The target is a bacterial four-helix bundle protein. Its binding site is a helical surface that mixes hydrophobic patches with acidic side chains and lysines, and the binder is a nanobody. All structures and binding effects here come from computation, not experiment.

Target sequence: MKRSIAYDKAFKFSTRIVKLYKYLCSEKKEFVLSKQILRSGTSIGANLKEGLYGQSKKDFISKLSISLKEAAETEYWIDLLFETDYIEERMAISLKNDLVEIIKILTSSLKTSKNNLENS

Starting nanobody: QVQLQESGGGLVQPGGSLRLSCAASGFSFRLHYMSWVRQAPGEGREWVSTIYLKESDKYYADSVKGRFTIARDNVKNTLYLLMDSLKSDDTAVYYCARSRSALLGPDYWGQGTQVTVSS

Modelled complex:
Amino acid sequence: MKRSIAYDKAFKFSTRIVKLYKYLCSEKKEFVLSKQILRSGTSIGANLKEGLYGQSKKDFISKLSISLKEAAETEYWIDLLFETDYIEERMAISLKNDLVEIIKILTSSLKTSKNNLENS
Amino acid sequence: QVQLQESGGGLVQPGGSLRLSCAASGFSFRLHYMSWVRQAPGEGREWVSTIYLKESDKYYADSVKGRFTIARDNVKNTLYLLMDSLKSDDTAVYYCARSRSALLGPDYWGQGTQVTVSS
């Protein structure tokens, strides 16, 4: 139950990233950076879902680590899109707030999962 | 150019209070995570507190929880640390720090302000 909270938030974030992609394409005619953030931003939830159905703790830890790397990359793309005037400050802050929440949950889950592996 | 200028340090008695300020310029303050880090003489740096982009999204080291309050003013581009119930163990140079990454530590520090708690 509590691990589905992270997935639920990651999926909602992915829907925001898809909407951002559409906005960048249609309103800003930006077709390169938008694909990068689309891939990284939607991969957070995809890898997390794959980890939830993995067959071992090591598989889960591996997928959590990948999700965190994708989250870090997405943070970079949000900052870059703002610094290059493709998105406004309000949008960048809103997306980063959602992303920070996800990063905190994933970091905590990874720490707990690694501790459990070491104790077994 | 990036600048972080701390102020508000000083000498205070145990149980006293201080308010530290950090004026920021040369970067997008609203989009950076902000922290206070302290260093006592002869010791390493100790994380004190971090505030993320939302005012309510703040965290504290166990040693200061309940006594210190971090705050940010995104209009004035200023970070604050309200320190109450000060103890001698709080004696240190306090640094303002910024970070763009939620996973990595700070990428820039100010010069620091001295806080001395002594009877």

Residues are numbered sequentially along each chain, not by an antibody scheme. Each variant is built on and compared with the reference, the best design so far.

## Variant 1: L31W

Problem: Leu31 in the binder's CDR1 loop rests on target Phe82, Ala92 and Ile93, with a backbone hydrogen bond to Lys96. Would L31W make the complex more or less stable?

Solution: Far less stable, by prediction. Tryptophan still reaches target Phe82, Ala92 and Lys96 but loses Ile93 and the hydrogen bond. It is probably too bulky to sit as leucine does.

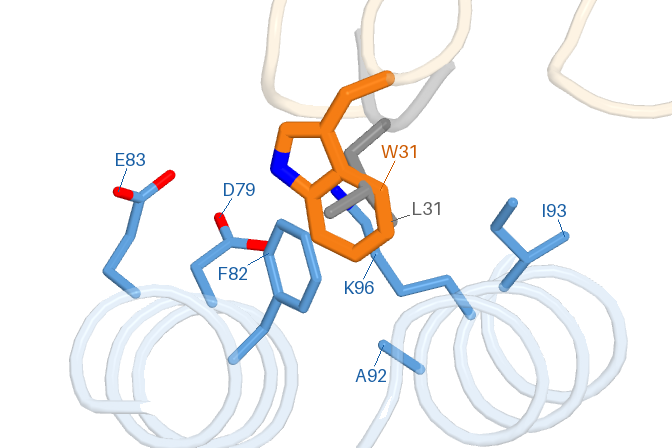
L31W, with the old side chain gray, the new one orange, and target residues including Phe82, Ile93 and Lys96 blue. Dashes in these pictures mark polar contacts in a single prediction; the text counts only contacts that most of the models share.

## Variant 2: Y33K

Problem: CDR1's Tyr33 hydrogen-bonds to target Glu75 and lies against it, Lys96 and Val100. How does Y33K rate for binding?

Solution: Harmful, the prediction says. Lysine finds no lasting partner, even with acidic target Glu75 nearby. A flexible chain seems a poor substitute for the ring's broad surface.

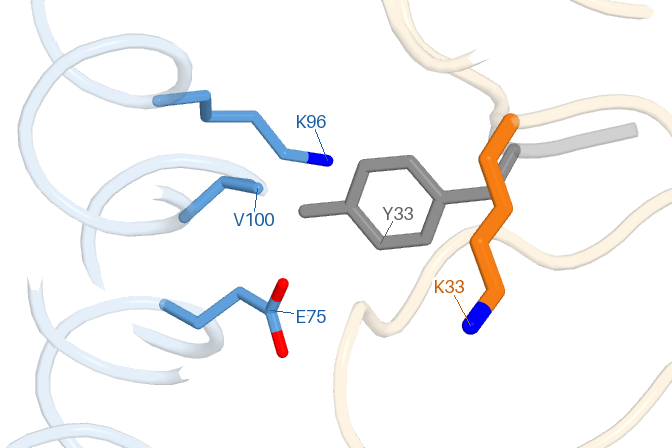
Y33K beside target Glu75, Lys96 and Val100.

## Variant 3: R100Y

Problem: CDR3's Arg100 forms salt bridges with target Asp79 and Glu83. Would R100Y make the binder better?

Solution: Probably not; it is predicted to be far worse. Tyrosine only grazes target Glu75, Asp79 and Lys96, and binder Arg30 loses its salt bridge to target Glu89. The acidic patch likely needs a positive partner.

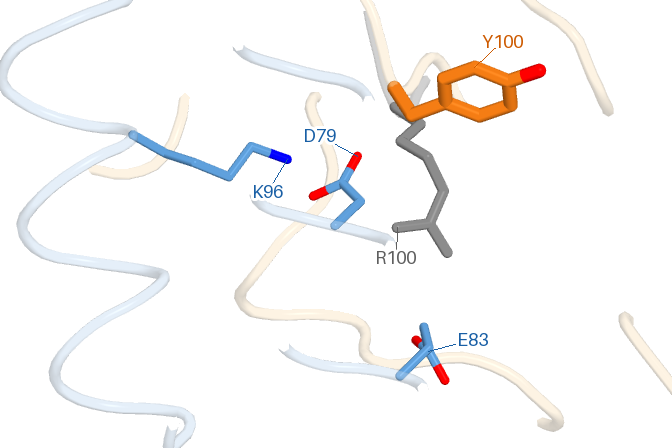
R100Y beside target Asp79, Glu83 and Lys96.

## Variant 4: L31V and S101F

Problem: Binder Leu31 sits on the patch around target Phe82, while CDR3's Ser101 just brushes target Glu75. Is the binder worse than the reference after L31V and S101F?

Solution: No, it is predicted to bind better and becomes the reference. Val31 keeps the backbone hydrogen bond and touches target Phe82, Glu89 and Ile93. Phe101 spreads across target Glu75, Tyr76 and Asp79, although binder Arg100 loses its bridge to that aspartate. The ring's added packing may explain the gain, but neither swap is tested alone.

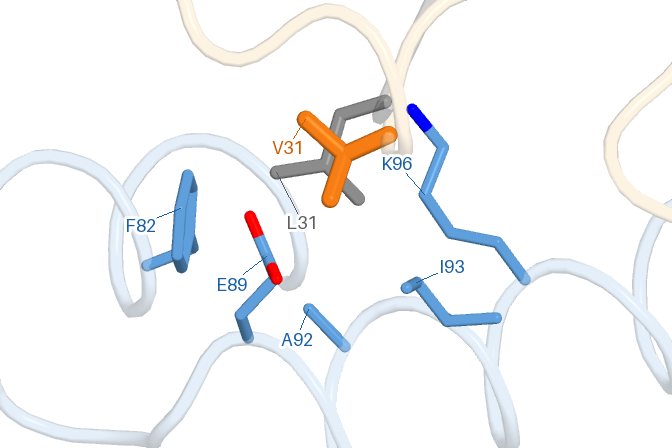
L31V beside target Phe82, Glu89, Ile93 and Lys96.

## Variant 5: V31Y and L53S

Problem: Binder Val31 meets target Phe82, Glu89 and Ile93, and CDR2's Leu53 covers target Ile93 and Lys96. Briefly, what do V31Y and L53S do to binding?

Solution: They greatly impair predicted binding. Tyr31 hydrogen-bonds to target Asp79 and Ser53 to target Asn97, but position 31 loses its backbone bond, and binder Tyr52 shifts off target Val100 and Lys104. The new polar contacts apparently cannot repay the disturbed fit.

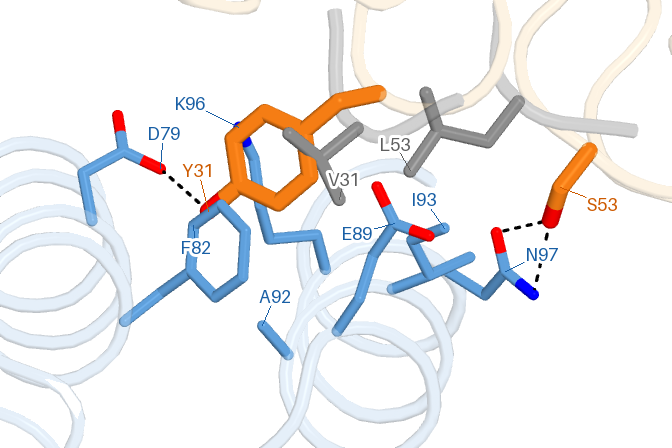
V31Y and L53S beside target Asp79, Phe82, Ile93 and Asn97.

## Variant 6: L53G and K54I

Problem: In CDR2, Leu53 leans on target Ile93 and Lys96, and Lys54 on target Asn97. With L53G and K54I, would the complex be more or less stable?

Solution: Much less stable, as modelled. Ile54 reaches target Ile93, but Gly53 makes little contact, and binder Tyr52, Asp57 and Tyr59 each lose an interaction with target Lys104. Glycine may loosen the whole loop, though either swap could be responsible.

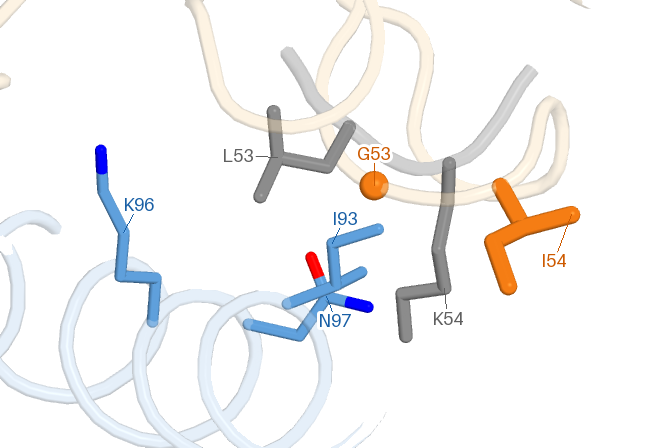
L53G and K54I beside target Ile93, Lys96 and Asn97.

## Variant 7: S99T

Problem: CDR3's Ser99 has no persistent contact with the target. How does S99T rate?

Solution: Harmful to predicted binding. Threonine makes no lasting contact either, while neighboring Arg100 loses its packing against target Asp79 and its backbone bond to target Lys96. The extra methyl group may nudge the loop out of place.

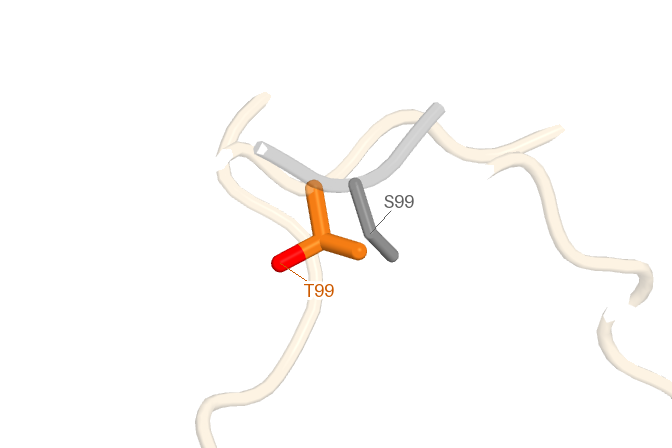
S99T, with no target residue close enough to draw.

## Variant 8: Y59N

Problem: CDR2's Tyr59 lies against target Lys104 and hydrogen-bonds to it. Would Y59N improve the binder?

Solution: Probably not; predicted binding looks about unchanged, and the reference stays. Asn59 hardly reaches target Lys104, suggesting that the tyrosine's contacts contribute little.

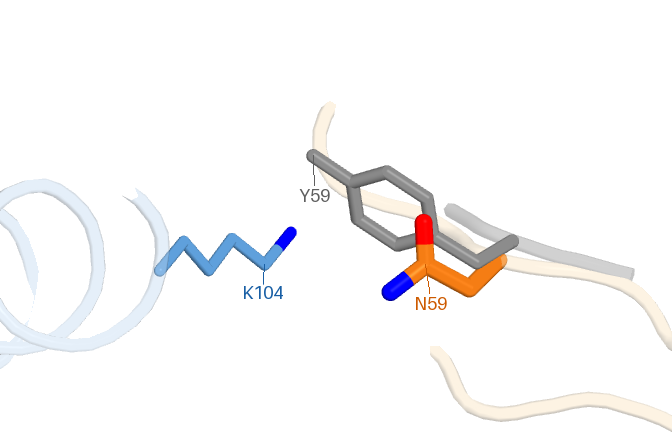
Y59N beside target Lys104.

## Variant 9: L104S

Problem: CDR3's Leu104 has no regular partner on the target. Does L104S leave the binder worse than the reference?

Solution: No, computed binding improves, and this becomes the reference. Serine also stays off the target, but binder Arg100 regains its salt bridge to target Asp79. The benefit is plausibly indirect, through the loop's shape.

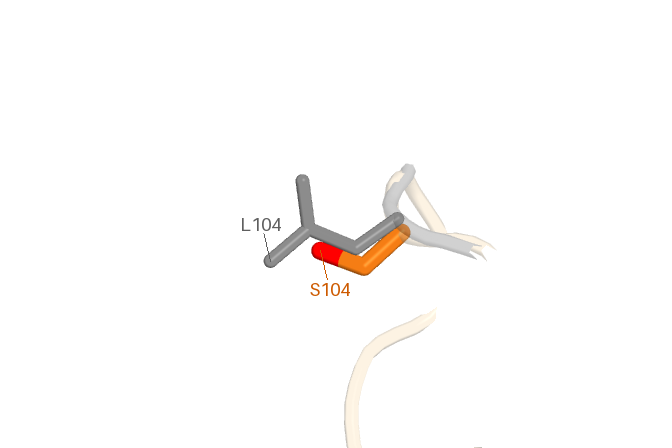
L104S, with no target residue within drawing range.

## Variant 10: Y59F and A102Y

Problem: Binder Tyr59 hydrogen-bonds to target Lys104, and CDR3's Ala102 makes a backbone bond to target Glu75. In short, how do Y59F and A102Y affect binding?

Solution: They impair it, by prediction. Tyr102 keeps the backbone bond and adds contact with target Val100, Ile103 and Lys104. However, Phe59 loses the hydrogen bond, and binder Tyr52 comes off target Val100 and Lys104. Since position 59 tolerates asparagine, crowding by Tyr102 is the likelier cause, though unproven.

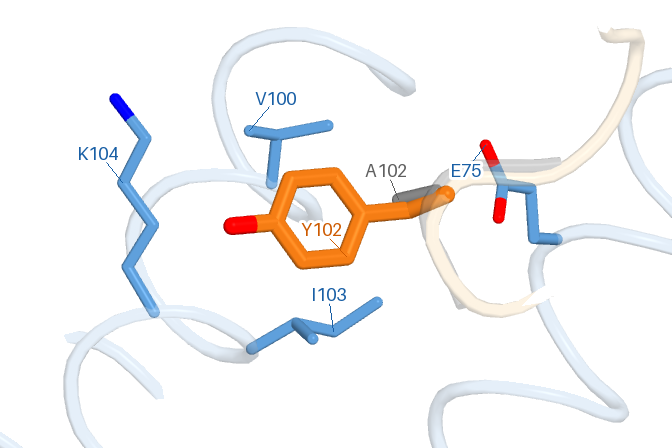
A102Y beside target Glu75, Val100, Ile103 and Lys104.

## Variant 11: V31W

Problem: Binder Val31 now touches target Phe82 and Ile93, with its backbone bond to Lys96. Would V31W raise or lower the complex's stability?

Solution: Predicted stability falls sharply. Tryptophan touches more of the target but loses the backbone bond, and binder Ser28 and Arg30 lose packing. As in variant 1, the ring looks too large.

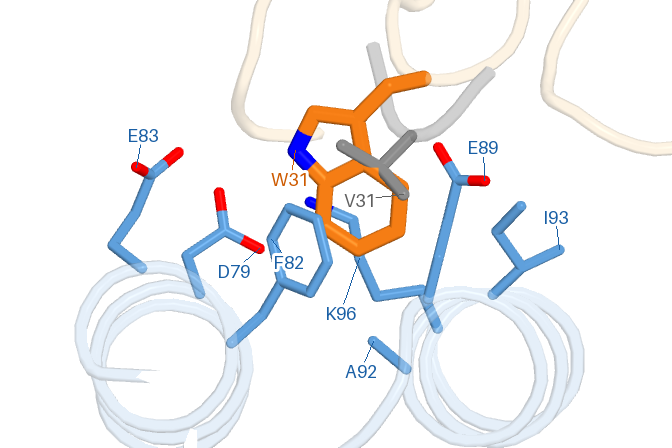
V31W beside target Phe82, Glu89, Ala92, Ile93 and Lys96.

## Variant 12: V31L and F101H

Problem: Binder Val31 rests on target Phe82 and Ile93, and binder Phe101 on target Glu75, Tyr76 and Asp79. How do V31L and F101H rate together?

Solution: Harmful, as computed. Leu31 adds contact with target Glu89 and Ala92. His101 stays against target Glu75 and hydrogen-bonds to Asp79, but leaves Tyr76. Losing that aromatic partner may be the cost, although leucine could contribute.

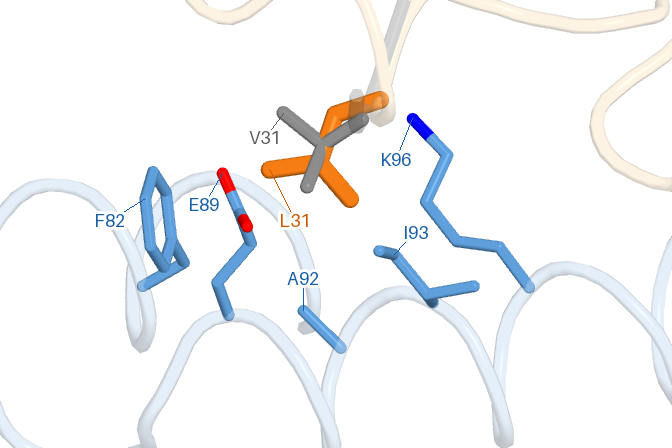
V31L beside target Phe82, Glu89, Ala92 and Ile93.

## Variant 13: V31L and F101S

Problem: Again, binder Val31 sits by target Phe82, and binder Phe101 spans target Glu75, Tyr76 and Asp79. Would V31L and F101S make a better binder?

Solution: Probably not; the prediction is far worse. Leu31 makes the same contacts as in variant 12, while Ser101 only hydrogen-bonds to target Glu75. These variants differ only at position 101, so the steeper drop suggests that a ring there matters.

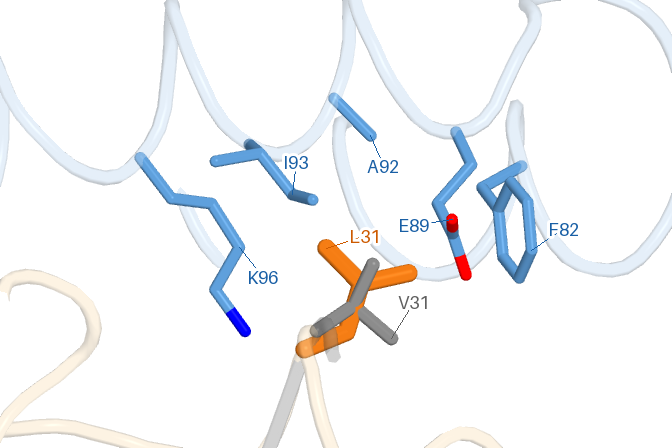
V31L among target Phe82, Ala92, Ile93 and Lys96.

## Variant 14: R100Y and L103I

Problem: In CDR3, Arg100 pairs with target Asp79 and Glu83, and Leu103 nestles against target Leu68 and Ile103. Is the binder worse after R100Y and L103I?

Solution: Yes, it is expected to bind far worse. The new isoleucine keeps leucine's partners and adds target Ala72, but Tyr100 gives up the salt bridges and the backbone bond to target Lys96. Given variant 3, R100Y is probably the main cause.

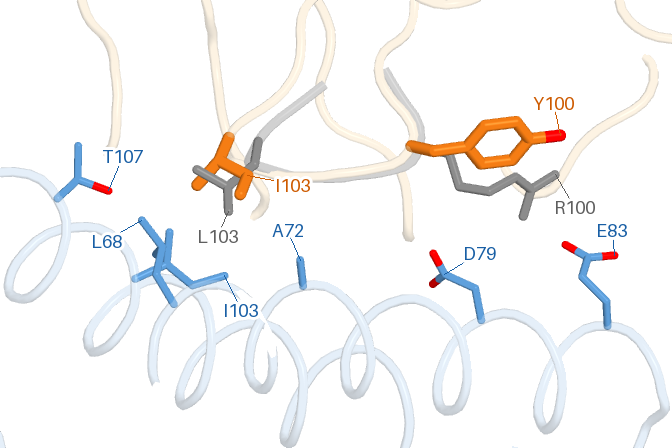
L103I and R100Y beside target Leu68, Ala72, Asp79, Glu83 and Ile103.

## Variant 15: H32F and E55P

Problem: Neither CDR1's His32 nor CDR2's Glu55 consistently touches the target. Briefly, what do H32F and E55P do to binding?

Solution: They improve predicted binding, and both join the reference. The new residues also stay off the target, so contacts don't explain the gain. Proline might stiffen CDR2, or phenylalanine might steady CDR1.

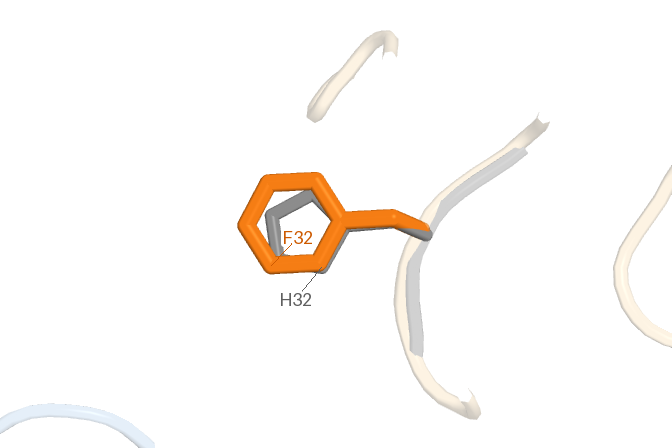
H32F, with no target residue near enough to show.

## Variant 16: R100Q

Problem: Binder Arg100 bridges to target Asp79 and Glu83, with a backbone bond to Lys96. Would R100Q make the complex more or less stable?

Solution: Less stable, by prediction. Glutamine keeps the backbone bond and hydrogen-bonds to target Asp79, but cannot form salt bridges. A neutral polar group seems only a partial substitute for the charge.

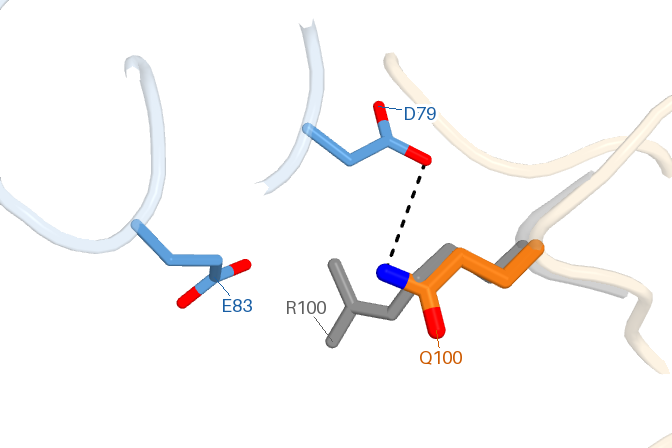
R100Q beside target Asp79 and Glu83.

## What this target wants

The best design is variant 15, which carries L31V, H32F, E55P, S101F and L104S. It is predicted to bind far better than the start, with a confidently modelled interface.

Final nanobody: QVQLQESGGGLVQPGGSLRLSCAASGFSFRVFYMSWVRQAPGEGREWVSTIYLKPSDKYYADSVKGRFTIARDNVKNTLYLLMDSLKSDDTAVYYCARSRFALSGPDYWGQGTQVTVSS

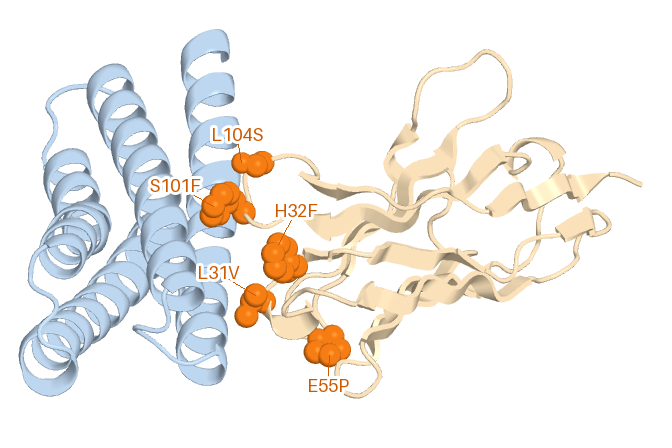
The final complex, with the target pale blue, the binder pale orange, and side chains that differ from the start as orange spheres.

In CDR3, the predictions favor arginine at position 100, facing target Asp79 and Glu83, and phenylalanine at 101, against target Tyr76. In CDR1, they favor a compact aliphatic residue at 31, on target Phe82 and Ile93, and tyrosine at 33, by target Glu75.

CDR2's Leu53 looks worth keeping, though it is never swapped alone, as do binder Tyr52's contacts with target Val100 and Lys104. Binder position 59 appears more forgiving. Away from direct contact, the predictions prefer the binder with Ser104 and with Phe32 and Pro55 together.

The predictions argue against large aromatics at binder position 31, lysine at 33, threonine at 99 and neutral replacements for Arg100. They also warn against added contacts that displace a neighbor's existing ones.